The target is a SpoIIAA-like protein from Pontibacter.

Target sequence: MPTGLPINLEKTFVNEFGKTYSKVTLHAAQRALVMEWYGYTTKHQIEVVAIWVESLIQQIPFENLLNDCSSLISVWDDSIDWFSQVWLLRMRRLGVSSFIHIAKPNSFGERIGRYLWLRKHPEMEFLFFSTKQEISAWLKLHDKEDNISVD

Starting minibinder sequence: QKYPSDEEAKKLLESELFKNFAKELKEGGPGEKARELLKNLAEKSGASKEVIFEAVGMYFNLHVDYDDEEFEDLEEFMRFVEEVLEEIEKEQ

In silico complex, binder last:
Amino acid sequence: MPTGLPINLEKTFVNEFGKTYSKVTLHAAQRALVMEWYGYTTKHQIEVVAIWVESLIQQIPFENLLNDCSSLISVWDDSIDWFSQVWLLRMRRLGVSSFIHIAKPNSFGERIGRYLWLRKHPEMEFLFFSTKQEISAWLKLHDKEDNISVD
Amino acid sequence: QKYPSDEEAKKLLESELFKNFAKELKEGGPGEKARELLKNLAEKSGASKEVIFEAVGMYFNLHVDYDDEEFEDLEEFMRFVEEVLEEIEKEQ
Repeated sequence: MPTGLPINLEKTFVNEFGKTYSKVTLHAAQRALVMEWYGYTTKHQIEVVAIWVESLIQQIPFENLLNDCSSLISVWDDSIDWFSQVWLLRMRRLGVSSFIHIAKPNSFGERIGRYLWLRKHPEMEFLFFSTKQEISAWLKLHDKEDNISVD
Repeated sequence: QKYPSDEEAKKLLESELFKNFAKELKEGGPGEKARELLKNLAEKSGASKEVIFEAVGMYFNLHVDYDDEEFEDLEEFMRFVEEVLEEIEKEQ
């Protein structure tokens, strides 16, 4: 394992039609992983991404999981229980303590976020953001070298 | 656990029935004709509202880039499709 170096990783997940349905970015300095979802996602696609992320945390730890559903048109009906009651619990046991859901008001993504919130683990912090810009702001605020902004 | 909606939706998406439906739906947009097309698809396919919704979503994934403007149009259209499918289910 490289000593003292933060590692940023990015992985793009492409469907059988060549369209990106998810992009995952590890921000090592912030100890945060951002999952971006695009368009319609199937149960299988959600599981592929989730399992890959689970394998990553076992190699490179992070505590903050950001779920960006701001570009999503899926309702995750077939996936939401597995995602919240199986996968997120495993991620908590692997060190995730904060879950941040990003979705526009009155969107499919917001519907997902409300469902997840109602089923959240009580020891996991759960936050809502409305915009992708809030992700960028959060990452800037949680940079380990600059937790206190001058100005 | 089995995921029948994914395989059922893909099978529907690739069918001649769905291809003709999708072509007419895209050309006409939302409205009373679109409601008629969705009702006809539901009746002839025998597919659940969940399978039809997924197939329509999969179909439009092929034609949508990820910029905000195009996504907003797709999101509004998919809300319309969802509403109509719920109306059809209630009529059964």

All structures and outcomes described here were computed rather than measured, and real binding may differ.

## Round 1: D67N/E75S

D67N/E75S was predicted to improve binding and became the current lead. In binder helix 5, Glu75 had rested against target Ile73, Ser107 and Phe108, hydrogen-bonding to the Phe108 backbone. Serine only grazed this patch, while binder Met78 gained contact with target Ile73. Removing a charge beside hydrophobic residues may have helped, although the effect was not separated from that of binder loop residue 67, which made no steady contact in either form.

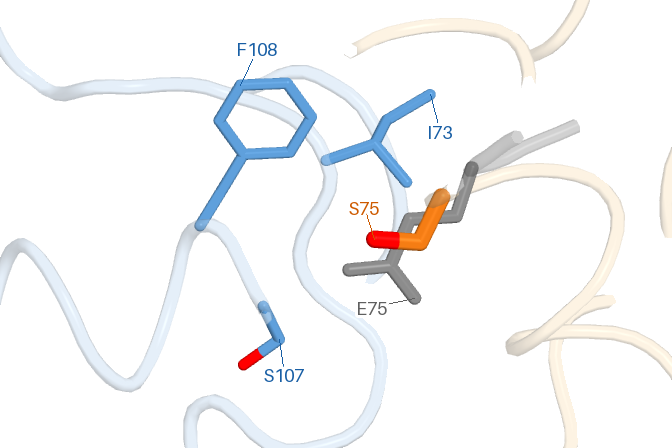
E75S is shown with the old side chain in gray, the new one in orange, and target Ile73, Ser107 and Phe108 in blue. The close-ups each come from a single predicted structure, whose polar contacts are dashed; some don't hold up in repeat predictions, and the text doesn't count them.

## Round 2: R79Q

The helix 5 replacement R79Q was predicted to be harmless but no better, so arginine stayed. Both side chains hydrogen-bonded to the backbone of target Asn106 and lay against target Phe108, suggesting that the positive charge was dispensable.

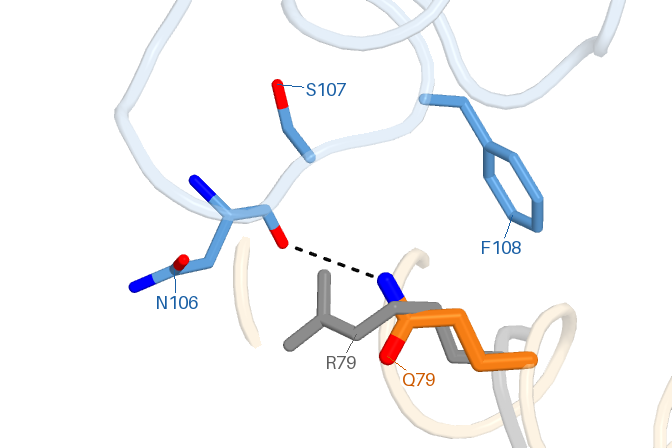
R79Q is shown with target Asn106, Ser107 and Phe108.

## Round 3: E54D/N61R

E54D/N61R, in helix 4, was predicted to impair binding severely and was discarded. Binder Glu54 and Asn61 had both touched target Tyr40, with Asn61 also hydrogen-bonding to its backbone. The variant could not be placed reliably. Arginine may have been too long for that close approach, but the shortened acid could also have been responsible.

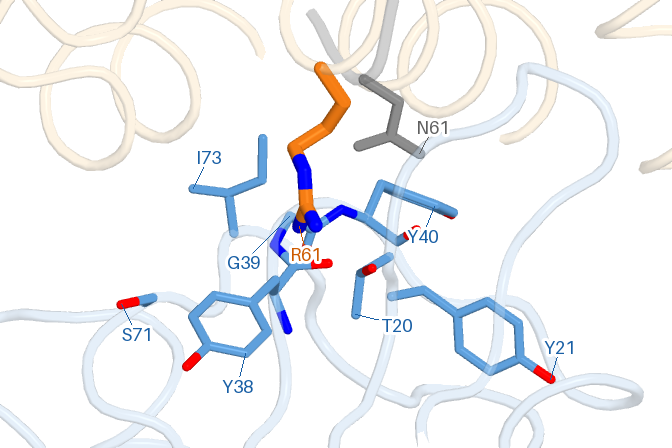
N61R is overlaid on the earlier design's pose, near target Tyr38, Gly39 and Tyr40.

## Round 4: Y66V

Y66V was predicted to be helpful and was carried forward. The binder's loop tyrosine had leaned on target Tyr38, Gly39 and Ile73, whereas valine only brushed target Gly39 and Ser71. Elsewhere, binder Phe53 reached target Val75 and binder Met78 reached target Tyr40. A smaller loop residue perhaps let the helices settle more favorably.

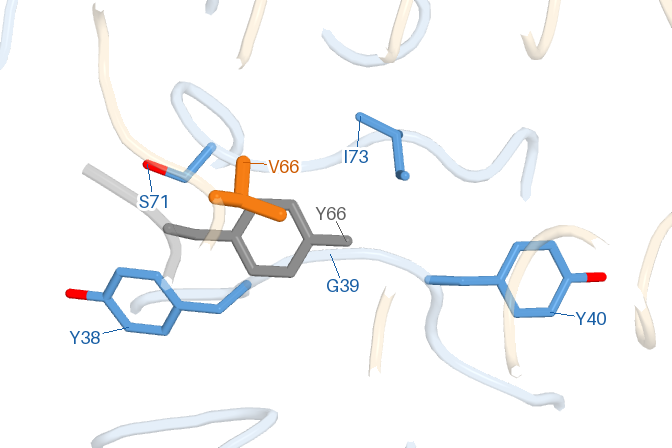
Y66V is shown with target Tyr38, Gly39, Ser71 and Ile73.

## Round 5: R79L/E82D

Predicted to be very harmful, R79L/E82D was dropped. In helix 5, binder Arg79 had hydrogen-bonded to target Asn106, and binder Glu82 had formed a salt bridge with target Arg111. Leucine's side chain cannot donate a hydrogen bond, and aspartate has less reach than glutamate. Either could have mattered, but no dependable arrangement of the complex emerged.

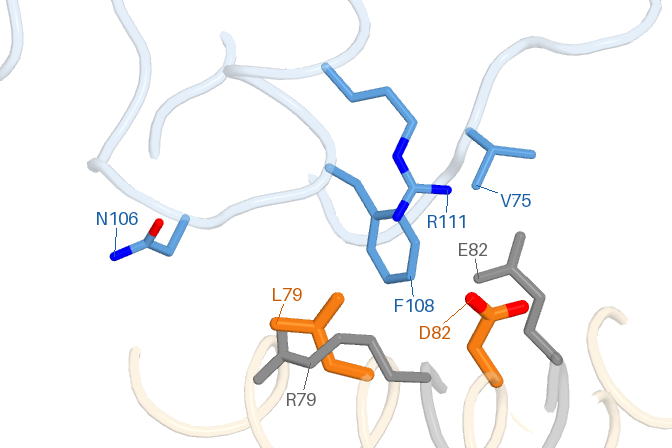
R79L/E82D is shown with target Asn106, Phe108 and Arg111.

## Round 6: G57V/F71Y

G57V/F71Y was predicted to impair binding greatly, and the current lead stood. Gly57, in binder helix 4, had skimmed target Tyr40, while Phe71, in helix 5, had contacted target Ser71, Ile73, Lys104 and Ser107. Both replacements added bulk, so crowding was plausible, though the variant's position was too uncertain to show it.

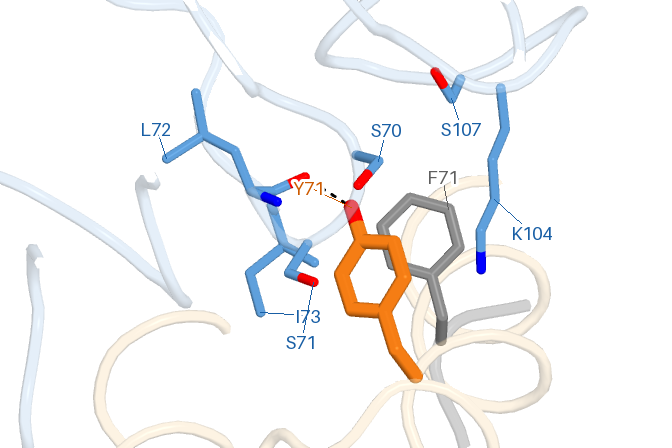
F71Y is shown with target Ser71, Ile73, Lys104 and Ser107.

## Round 7: K10L/F71S

K10L/F71S was predicted to be neutral and was not retained. In helix 1, binder residue 10 traded a salt bridge with target Glu16 for hydrophobic contact with target Phe17. The binder's new Ser71 gave up contact with target Ile73 and Ser107 but hydrogen-bonded to target Lys104 and the Ser70 backbone. Gains and losses may have cancelled.

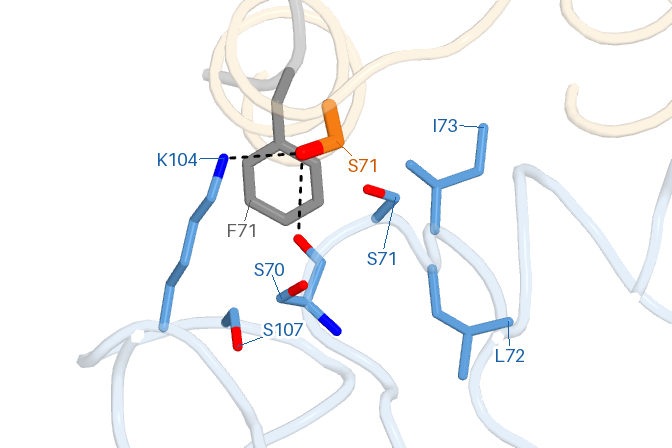
F71S is shown with target Ser70, Ser71, Ile73 and Lys104.

## Round 8: L62A

L62A, in helix 4, was predicted to improve binding and joined the current lead. Alanine preserved leucine's contact with target Phe17, while binder Tyr3 gained contact with target Lys43 and a hydrogen bond to target Glu47. Although binder Met78 left target Tyr40, the smaller side chain may have allowed a better overall fit.

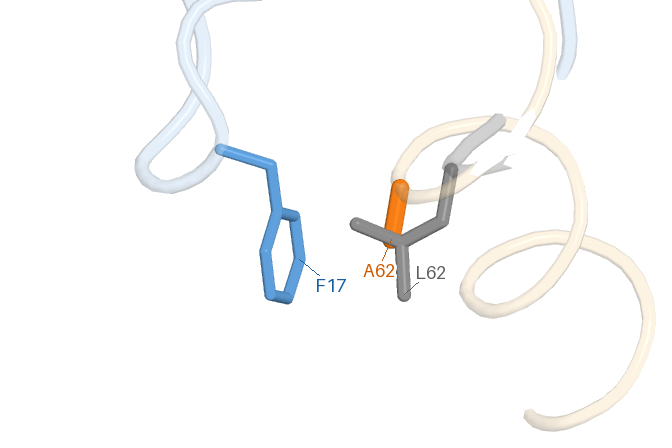
L62A is shown with target Phe17.

## Round 9: E82R

The charge reversal E82R was predicted to be harmless, without benefit, so glutamate remained. Arginine exchanged the salt bridge to target Arg111 for one to target Asp77 and lay against target Phe108. Repulsion from nearby Arg111 may have offset these gains. With both charges available here, the target apparently accommodated either long, charged side chain.

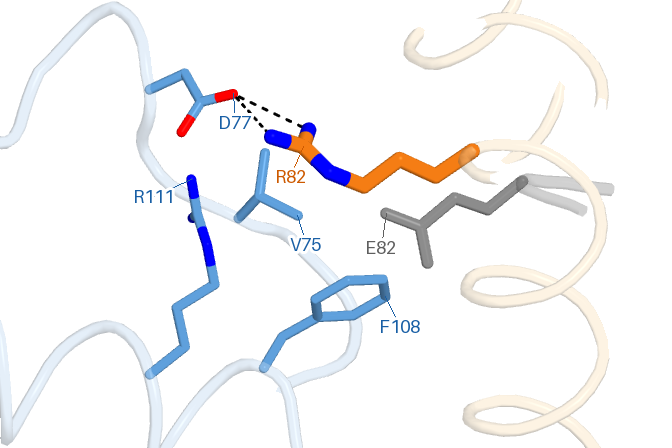
E82R is shown with target Asp77, Phe108 and Arg111.

## Round 10: G57Q/D65E

G57Q/D65E was predicted to be strongly harmful and was set aside. Binder Gly57 had sat beside target Tyr40, and binder loop residue Asp65 had formed a salt bridge with target Lys19. No trustworthy placement was found for the variant. Since D65E preserved the charge and round 6 had also enlarged residue 57, lack of room there was the likelier, though unproven, cause.

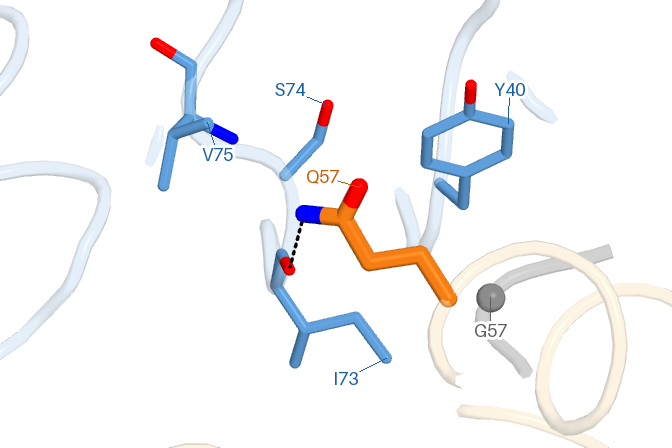
G57Q is shown with target Tyr40, Ile73, Ser74 and Val75.

## Round 11: E54K/L74F

E54K/L74F was predicted to impair binding and was not kept. Binder Lys54 still touched target Tyr40 and added a salt bridge to target Asp78. In helix 5, binder Phe74 met target Ile73 as leucine had. These local contacts did not explain the decline, but binder Tyr3 moved from target Lys43 and His44 toward Asp77 and Asp78, possibly a costly rearrangement.

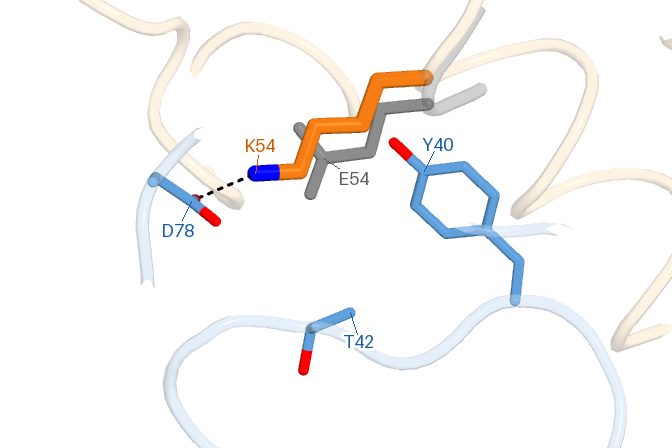
E54K is shown with target Tyr40, Thr42 and Asp78.

## Round 12: E54N/F71V

Together, E54N/F71V was predicted to be helpful, and it became the current lead. Binder Asn54 stayed against target Tyr40 and gained a hydrogen bond to target Asp77. Binder Val71 retained only target Ser71 from phenylalanine's broad footprint, while binder Ser5 and Asp6 gained hydrogen bonds to target Lys43. A neutral amide may have suited the target's acidic patch better than glutamate, but neither replacement was tested alone.

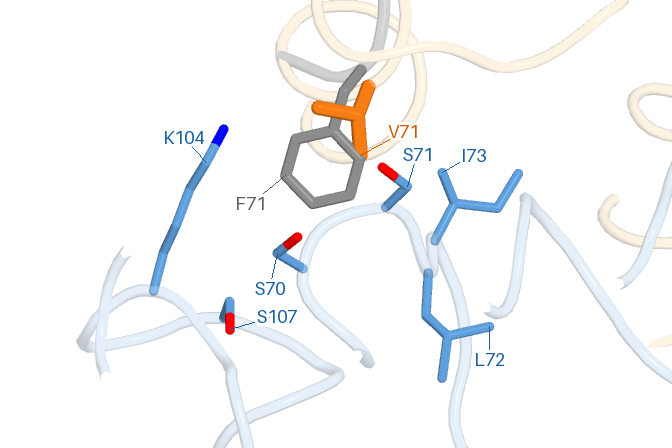
F71V is shown with target Ser70, Ser71, Leu72, Ile73 and Lys104.

## Round 13: D68P/E82Q

D68P/E82Q was predicted to impair binding sharply and was rejected. Proline removed the hydrogen bond from binder loop residue Asp68 to target Ser71, and glutamine removed the salt bridge to target Arg111. Both new residues made only glancing contacts. Either loss, or proline's constraint on the loop, could have accounted for the result.

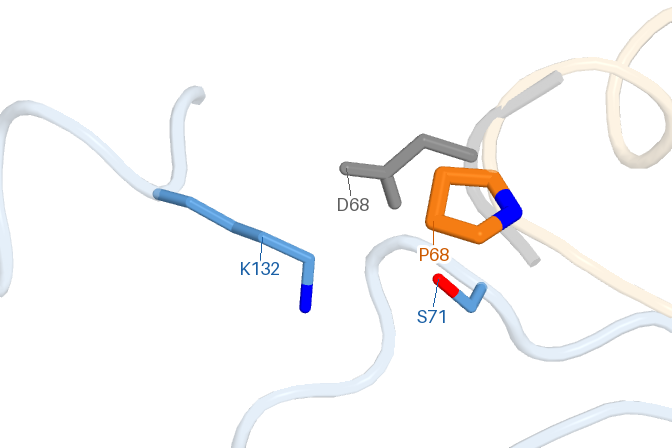
D68P is shown with target Ser71 and Lys132.

## Round 14: F60I/V71S

F60I/V71S was predicted to be harmful, leaving the current lead unchanged. In helix 4, binder Ile60 maintained contact with target Ile73, while binder Ser71 added a hydrogen bond to target Lys104. However, binder Ser5 and Asp6 lost their bonds to target Lys43, and binder Met58 left target Tyr40. Serine had been tolerated in round 7, which cast some suspicion on F60I, though the surrounding sequence differed.

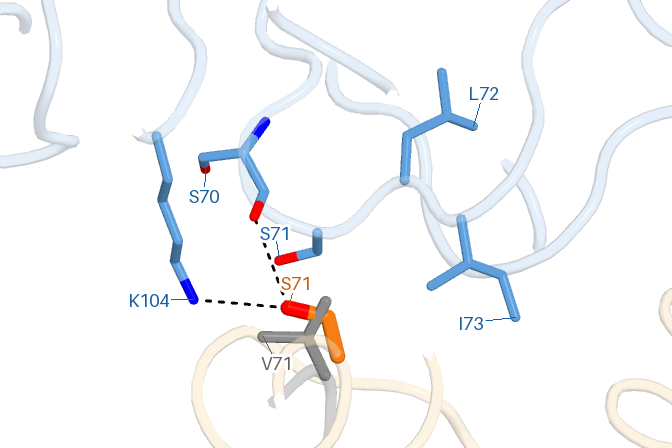
V71S is shown with target Ser70, Ser71 and Lys104.

## Round 15: A62W/V71Q

A62W/V71Q was predicted to be highly harmful and was discarded. Binder Ala62 had touched target Phe17, and binder Val71 had touched target Ser71. The variant's contacts could not be established with confidence. Given the predicted benefit of shrinking residue 62 in round 8, tryptophan was probably too large, although glutamine may have contributed.

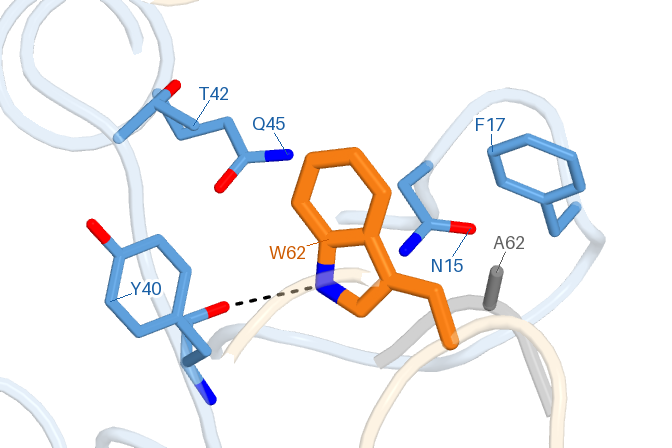
A62W is shown with target Asn15, Phe17 and Tyr40.

## The final design

The best design came from round 12 and carried E54N/L62A/Y66V/D67N/F71V/E75S. Collectively, these replacements were predicted to improve binding greatly over the start.

Final sequence: QKYPSDEEAKKLLESELFKNFAKELKEGGPGEKARELLKNLAEKSGASKEVIFNAVGMYFNAHVDVNDEEVEDLSEFMRFVEEVLEEIEKEQ

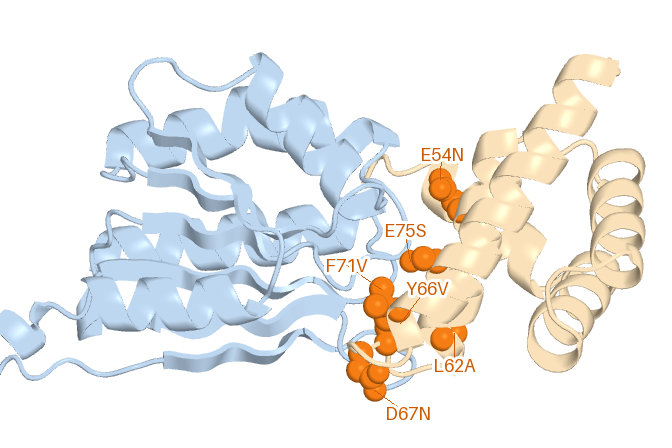
The final complex is shown with the target in pale blue, the binder in pale orange and the replaced side chains as orange spheres.

The predictions favored a binder that covered target Tyr40, Ile73 and Phe108 with largely hydrophobic side chains, here binder Phe53, Met58, Phe60, Leu74 and Met78. Binder Asn61 and Asn54 supplied amides for the target's Tyr40 backbone and Asp77, respectively. Around them, binder Lys10, Asp65, Glu72 and Glu82 paired with target Glu16, Lys19, Lys104 and Arg111, and binder Asp68 bonded to target Ser71. Binder Tyr3, Ser5 and Asp6 engaged the target region from Thr42 to Glu47.

Elsewhere on the binder, the predictions favored small side chains, most clearly Ala62 and Val66, and less certainly Val71 and Ser75, which arrived with other replacements. Position 79 accepted arginine or glutamine, and position 82 a long side chain of either charge. On the weaker evidence of paired replacements, the changes to avoid were enlarging Gly57, placing bulky residues at 61 or 62, introducing proline at 68, and shortening or neutralizing Glu82.